The target is an anti-sigma factor antagonist from the Bacteroidota/Chlorobiota group.

Target sequence: MAVKTSTLDGGVGLIEVKGSLAGGEETDQLRRAVAGFADRNYDKLIVDLSGVTYMNSTAIGVLVGAHTSYTRKGWKVKLTGLNKNIDSIFVITKLSLVFDVHDSLDEAKVSFT

Starting minibinder sequence: SNSRREESDEEVIELLEEVIELFLRIYNRIREAAKENGDEEAEKRQRILVRTFIRIIKAVARGEGSKELLRYLKKILEAFAQ

This is the structural model for those sequences.
Amino acid sequence: MAVKTSTLDGGVGLIEVKGSLAGGEETDQLRRAVAGFADRNYDKLIVDLSGVTYMNSTAIGVLVGAHTSYTRKGWKVKLTGLNKNIDSIFVITKLSLVFDVHDSLDEAKVSFT
Amino acid sequence: SNSRREESDEEVIELLEEVIELFLRIYNRIREAAKENGDEEAEKRQRILVRTFIRIIKAVARGEGSKELLRYLKKILEAFAQ
Repeated sequence: MAVKTSTLDGGVGLIEVKGSLAGGEETDQLRRAVAGFADRNYDKLIVDLSGVTYMNSTAIGVLVGAHTSYTRKGWKVKLTGLNKNIDSIFVITKLSLVFDVHDSLDEAKVSFT
Repeated sequence: SNSRREESDEEVIELLEEVIELFLRIYNRIREAAKENGDEEAEKRQRILVRTFIRIIKAVARGEGSKELLRYLKKILEAFAQ
């Protein structure tokens, strides 16, 4: 159970990720969760990475792809919960310059208002 | 109206996976070489690699020419691998 989806007030999709994003199944679940909210026209998405213990290039590719897809539609994807386990990969790749990153879920939610 | 975007998104994600994996592998190799040898040429190559990667990934994130830019970046990264 690596990926859990829910909705928040204001039409915001929430994707919570736990554990390792290193396998095909876990990254497929993330990709499908993003596509599911897009298919339902949720133009605001938060991906909470606070439970992630490891992330590989496939998972990062899914996140960049989600950002690209949402941006083309004029929609927004926000990340939250970057932690010590995954912070270095975002530093090395400079992807913190691409993503709209927030320290907490509450901060990300407020940023949409 | 979403069908073409979904097909393009899947291909873009696959290309992103390949490009990011190549970048990280090459980055680590160049970093190790620069560290062990004090090689200023290796440090210069690393800076060029990072700058090129970031420039293209930012353009992809903006949603313009994503597949073409990623294929181009992949070719650049493969050249760095040699």

All structures and binding effects described here are computed, not measured.

## Round 1: E10D, I13L, L24K, I57L

The binder receives E10D, I13L and L24K in helix 1 and I57L in helix 2. Versus the parent sequence (the best design so far, here the starting one), the predicted binding advantage goes to the parent. L24K puts a charge in place of a hydrophobic side chain, but neither design has a reliable placement on the target, so contacts cannot explain the loss.

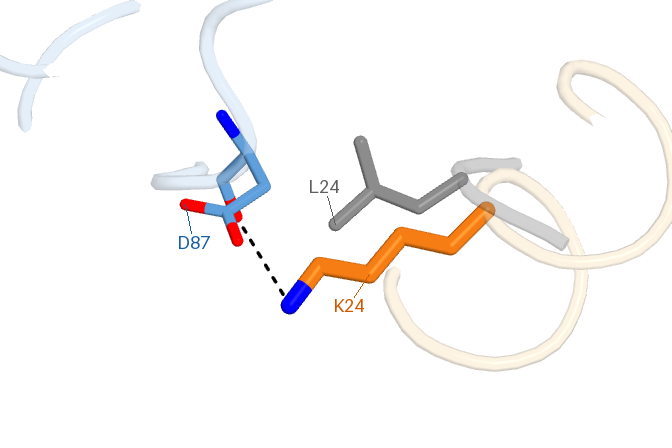
Binder L24K is shown near target D87, with the old binder laid onto the new pose, the old side chain gray, the new one orange and the target residue blue. Dashes in these pictures mark polar contacts in a single prediction; some don't hold up in repeat predictions, and the text doesn't count them.

## Round 2: D9Q, Y27K, R62L

With D9Q and Y27K in helix 1 and R62L in helix 2, predicted affinity worsens. Each substitution alters charge, and Y27K also removes an aromatic ring. The binding mode remains uncertain, so the cause is unknown, and the set is discarded.

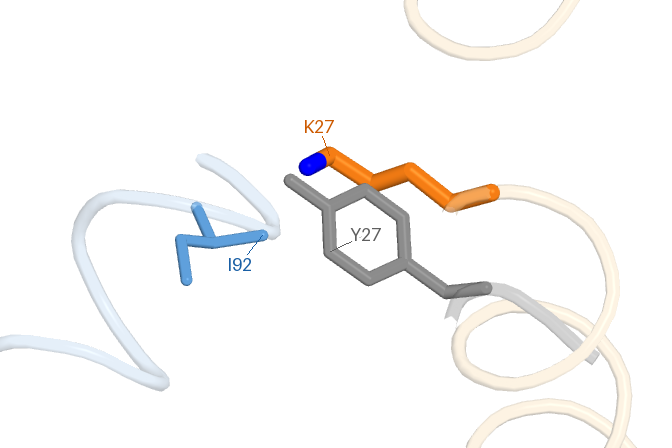
Binder Y27K is shown with target I92.

## Round 3: N2T

The N2T form is predicted to perform on a par with the parent sequence. One small polar side chain replaces another in the binder's N-terminal loop, no well-defined complex emerges, and N2 stays.

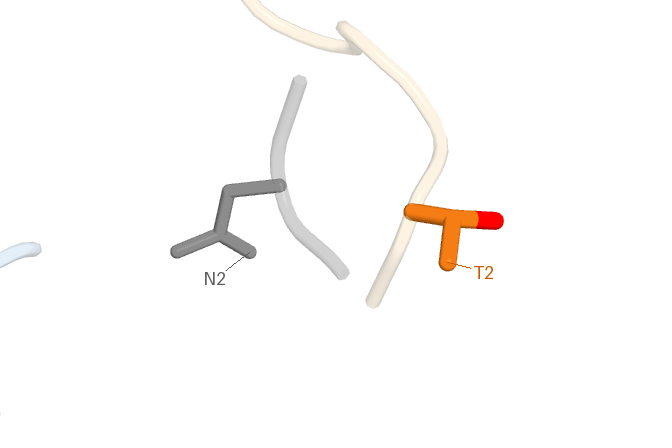
Binder N2T is shown with the old binder laid onto the new pose and no target residue near enough to draw.

## Round 4: L16D, I57F, G63S

Together, L16D in helix 1, I57F in helix 2 and the loop substitution G63S render the binder less sticky toward the target in the model. Aspartate is charged and suits a helix less well than leucine, which may contribute, but there are no dependable contacts to examine. The parent sequence stands.

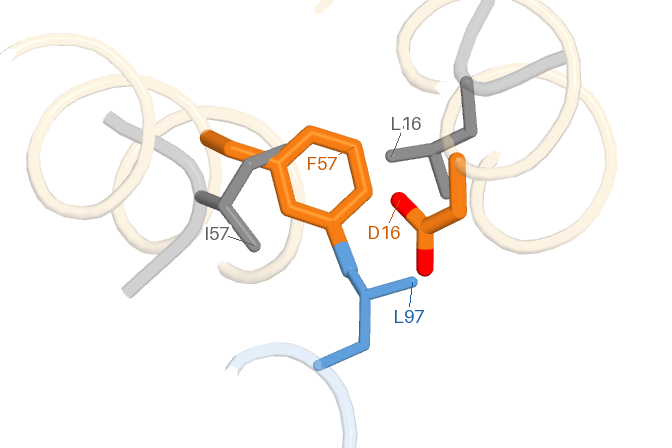
Binder L16D and I57F are shown with target L97, the old binder superimposed on the new pose.

## Round 5: I13M, E17K, I54V, G63F

Against the parent sequence, the combination of I13M and E17K in helix 1, I54V in helix 2 and G63F in a loop is expected to lose on binding. It includes a charge reversal and the loss of a flexible glycine. With the interface still unresolved, the result has no structural explanation, and nothing is carried forward.

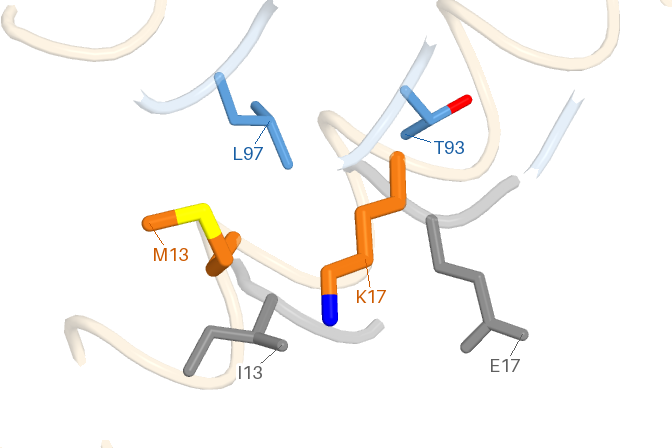
Binder E17K and I13M are shown with target T93 and L97, the old binder superimposed on the new pose.

## Round 6: E6L

E6L is predicted to be affinity-neutral. Replacing an acidic side chain with a hydrophobic one early in helix 1 leaves the binder's placement uncertain, and E6 is retained.

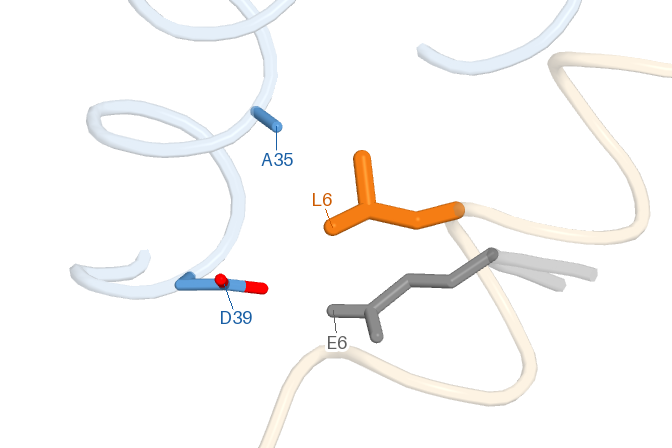
Binder E6L is shown with target A35 and D39.

## Round 7: I20V

For I20V in helix 1 versus the parent sequence, a large predicted binding advantage goes to the variant. The binder now takes a well-defined position, with V20 resting against I60, G61 and V64 on a target helix.

Target G61 has no side chain, so a partner helix can approach closely there. Valine keeps isoleucine's branched, hydrophobic character with one carbon fewer, and plausibly fits where the longer residue would hold the helices apart. This is an inference, since I20 has no reliable contacts for comparison. The variant becomes the parent sequence.

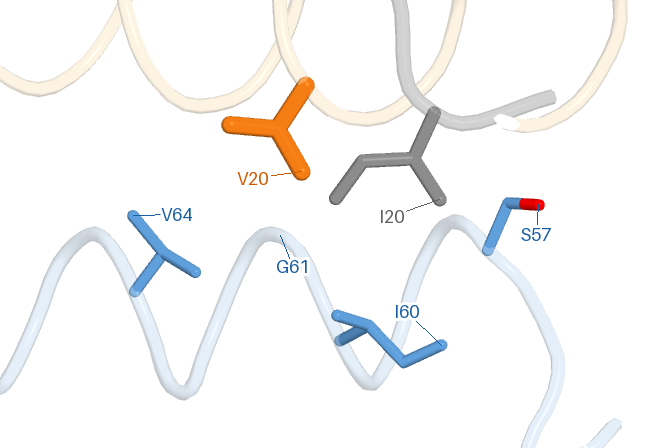
Binder I20V is shown with target S57, I60, G61 and V64.

## Round 8: V50P

With V50P in helix 2, predicted affinity is maintained. Both valine and proline lie against target T93. Proline often disturbs a helix, but here it preserves the contact with no evident cost or benefit, and V50 stays.

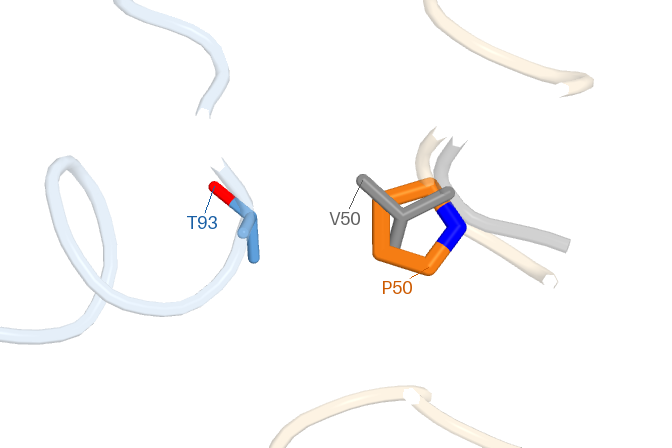
Binder V50P is shown with target T93.

## Round 9: E14R, L16I, F23Y

The form carrying E14R, L16I and F23Y, all in helix 1, is predicted to perform better than the parent sequence. Binder F23 has no persistent target contact, whereas Y23 lies against target T93 and hydrogen-bonds to its backbone, an interaction that the added hydroxyl makes possible.

Binder L16 touches target V64 and T68, while I16 keeps only V64. Position 14 makes no lasting contact in either form, and binder I54 loses target V98. The new hydrogen bond is a plausible source of the gain, but no variant isolates it. All three substitutions are carried forward.

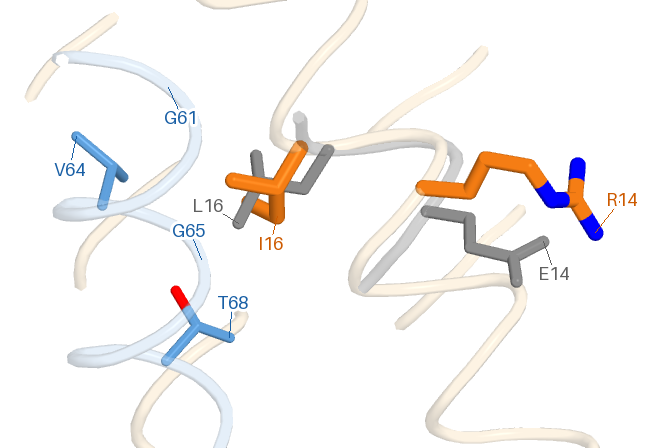
Binder L16I and E14R are shown with target G61, V64, G65 and T68.

## Round 10: I13G, V60I, G63E

In the model, I13G in helix 1, V60I in helix 2 and G63E in a loop make the binder far less sticky toward the target. Binder I13 covers target G65, T68 and S69; glycine gives up this packing and also tends to destabilize helices.

The backbone hydrogen bond from binder V60 to target R72 disappears, and I60 only grazes that arginine, although E63 now leans on it. Elsewhere, binder I16 gains target G65 and Y23 loses its packing against target T93. Stripping position 13 probably matters, but its share cannot be separated. The set is dropped.

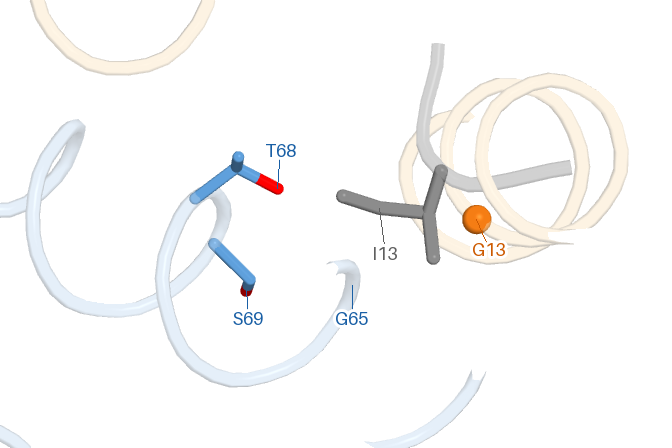
Binder I13G is shown with target G65, T68 and S69.

## Round 11: I13W

Against the parent sequence, I13W is expected to tie on binding. Tryptophan keeps target G65 and S69, gives up T68 and reaches R31, V34 and A66. Binder I16 gains target G65, but binder Y23 and I54 lose their packing against target T93 and L95, respectively. The site evidently accommodates a large ring without rewarding it, and I13 stays.

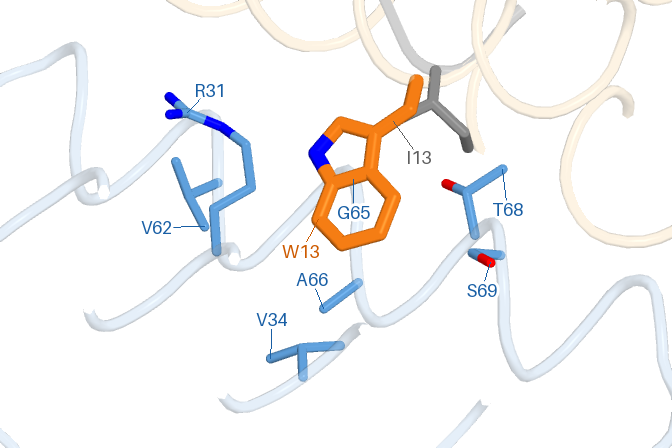
Binder I13W is shown with target R31, V34, G65, A66, T68 and S69.

## Round 12: D9E, E21P, L24F, Y72E

D9E, E21P and L24F in helix 1, together with Y72E in helix 3, are predicted to be affinity-enhancing. F24 keeps leucine's contacts with target S57, I60 and T93 and extends to I89 and L95, a hydrophobic patch suited to an aromatic ring. The longer E9 preserves the salt bridge to target R72 and adds packing against it.

P21 retains target S57 but loses glutamate's packing and hydrogen bond with T58. Binder position 72 has no lasting contact before or after. Binder I54 regains target V98, and the backbone of binder G65 hydrogen-bonds to target R72, while binder E17, F53 and K58 lose interactions with target G61, L95 and L97, respectively.

Fuller packing at positions 9 and 24 may outweigh these losses, though neither is tested alone. All four substitutions enter the parent sequence.

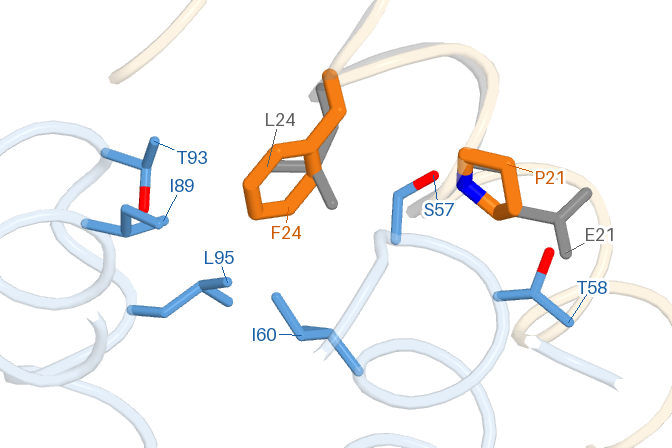
Binder L24F and E21P are shown with target S57, T58, I60, I89, T93 and L95.

## Round 13: E17A, Y23L, A61H

For E17A and Y23L in helix 1 plus A61H in helix 2, the predicted binding advantage lies heavily with the parent sequence, which is kept. The variant can no longer be placed reliably on the target.

In the parent, E17 forms a salt bridge with target R31 and touches V62, and Y23 hydrogen-bonds to the target T93 backbone. Binder A61 sits against target T68 and T71, close enough for a hydrogen bond between its backbone and that of R72. The substitutions remove a charge and a hydroxyl and add bulk at a close approach; any of these could contribute.

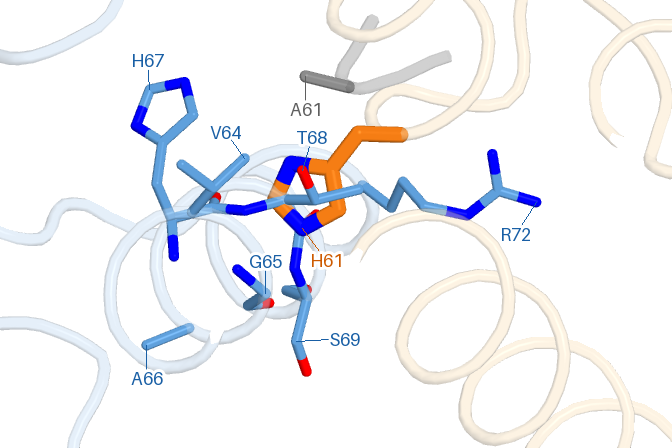
Binder A61H is shown with target H67, T68 and R72 and their neighbours, the variant laid onto the earlier design's pose.

## Round 14: Y27H, K58H, L77I

With Y27H, K58H and L77I, in helices 1, 2 and 3 respectively, computed affinity holds steady. H27 lacks tyrosine's hydrogen bond to the target I92 backbone but rests against I92 and T93. Where K58 only brushes target L97 and V98, H58 hydrogen-bonds to the L97 backbone and contacts V98. Position 77 has no stable target contact in either form.

Binder R31 and F53 gain target I92 and L95, respectively, while binder V12 loses target R72 and I54 loses target L95 and V98. Gains and losses may cancel, and the set is not adopted.

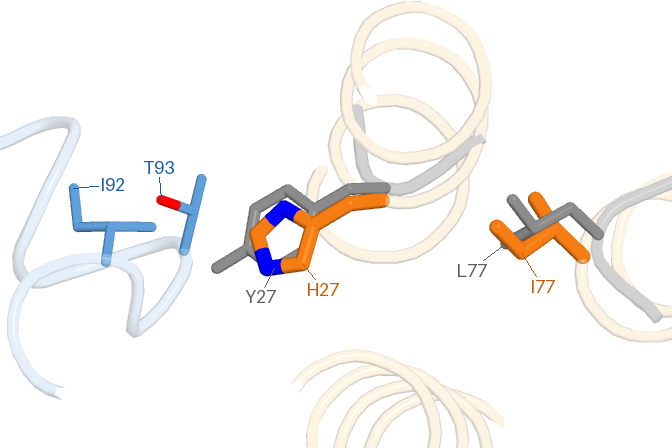
Binder Y27H and L77I are shown with target I92 and T93.

## Round 15: Y27H

The form with Y27H alone is predicted to perform on a par with the parent sequence. Again the hydrogen bond to target I92 gives way to packing by binder H27 and R31, and contact with target T93 persists. That bond therefore appears replaceable, though Y27 stays.

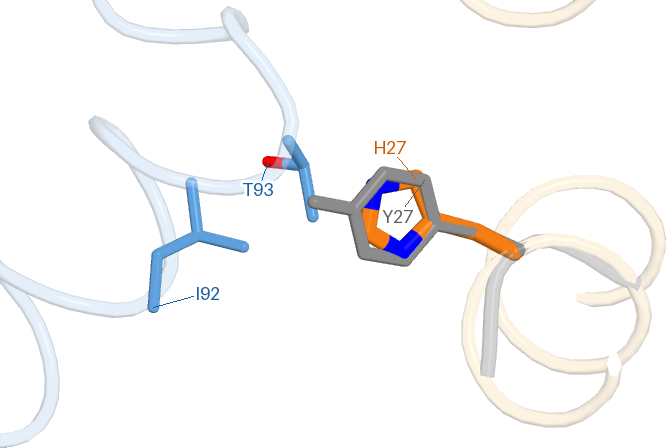
Binder Y27H is shown with target I92 and T93.

## Round 16: I13W

On the current parent sequence, I13W leaves the modelled binder no more or less sticky toward the target. Tryptophan again trades target T68 for R31, V34 and A66, this time with no losses elsewhere. This suggests that the wider footprint itself adds little, and I13 is retained.

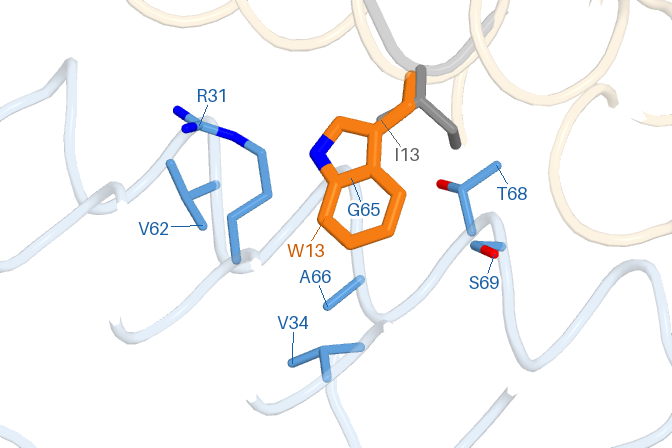
Binder I13W is shown with target R31, V34, V62, G65, A66, T68 and S69.

## Round 17: V20T, A61W, G65V

Against the parent sequence, V20T in helix 1, A61W in helix 2 and G65V in a loop are together expected to lose on binding by a wide margin. Threonine resembles valine in shape but brings a hydroxyl to a hydrophobic surface; it keeps target I60 and G61 and loses V64.

W61 retains target T68 and T71, adds H67 and V98, and hydrogen-bonds to T68. However, binder positions 61 and 65 both lose their backbone hydrogen bonds to target R72. Binder V12 and I16 also lose target R72 and V64, respectively, and Y23 loses its hydrogen bond to target T93. Such scattered losses suggest a shifted fit, though no single substitution can be blamed. The set is discarded.

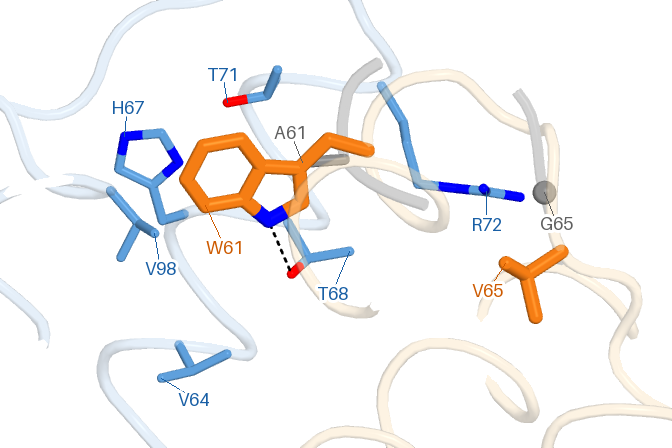
Binder A61W and G65V are shown with target V64, H67, T68, T71, R72 and V98.

## The resulting design and what the target favors

The best design is the one from round 12, which is predicted to bind far better than the start. It carries D9E, E14R, L16I, I20V, E21P, F23Y, L24F and Y72E.

Final sequence: SNSRREESEEEVIRLIEEVVPLYFRIYNRIREAAKENGDEEAEKRQRILVRTFIRIIKAVARGEGSKELLRELKKILEAFAQ

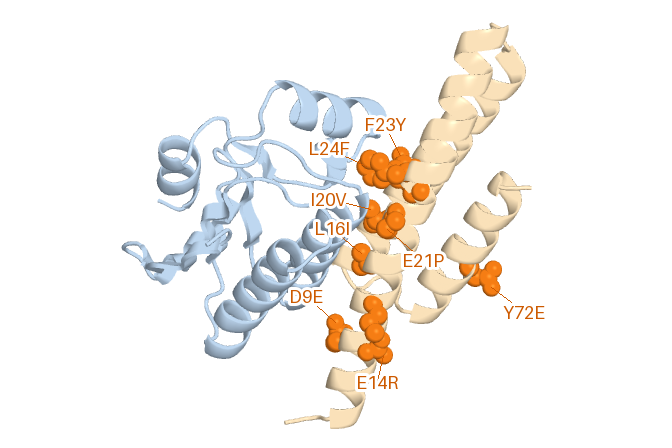
The whole final complex is shown with the target pale blue, the binder pale orange and the side chains that differ from the start as orange spheres.

The predictions favor a hydrophobic face on binder helix 1, formed by I13, I16 and V20, laid along the target helix from I60 to S69. The clearest preference is for compact valine at position 20, the only gain traced to a single substitution. Position 13 accepts isoleucine or tryptophan. Further along, the favored design presents rings: Y23 hydrogen-bonds to the target T93 backbone, F24 reaches target I89 and L95, and position 27 takes tyrosine or histidine.

Acidic binder residues at 9 and 17 pair with target R72 and R31, respectively. On helix 2, hydrophobic I54 and I57 meet target V98, while the backbones of binder V60, A61 and the nearby loop residue G65 hold target R72, an arrangement that appears to suit small residues at 61 and 65.

On the evidence of combined substitutions, the predictions disfavor glycine at binder position 13, a polar residue at 20, loss of the charge at 17 or the tyrosine at 23, and added bulk at 60, 61 or 65.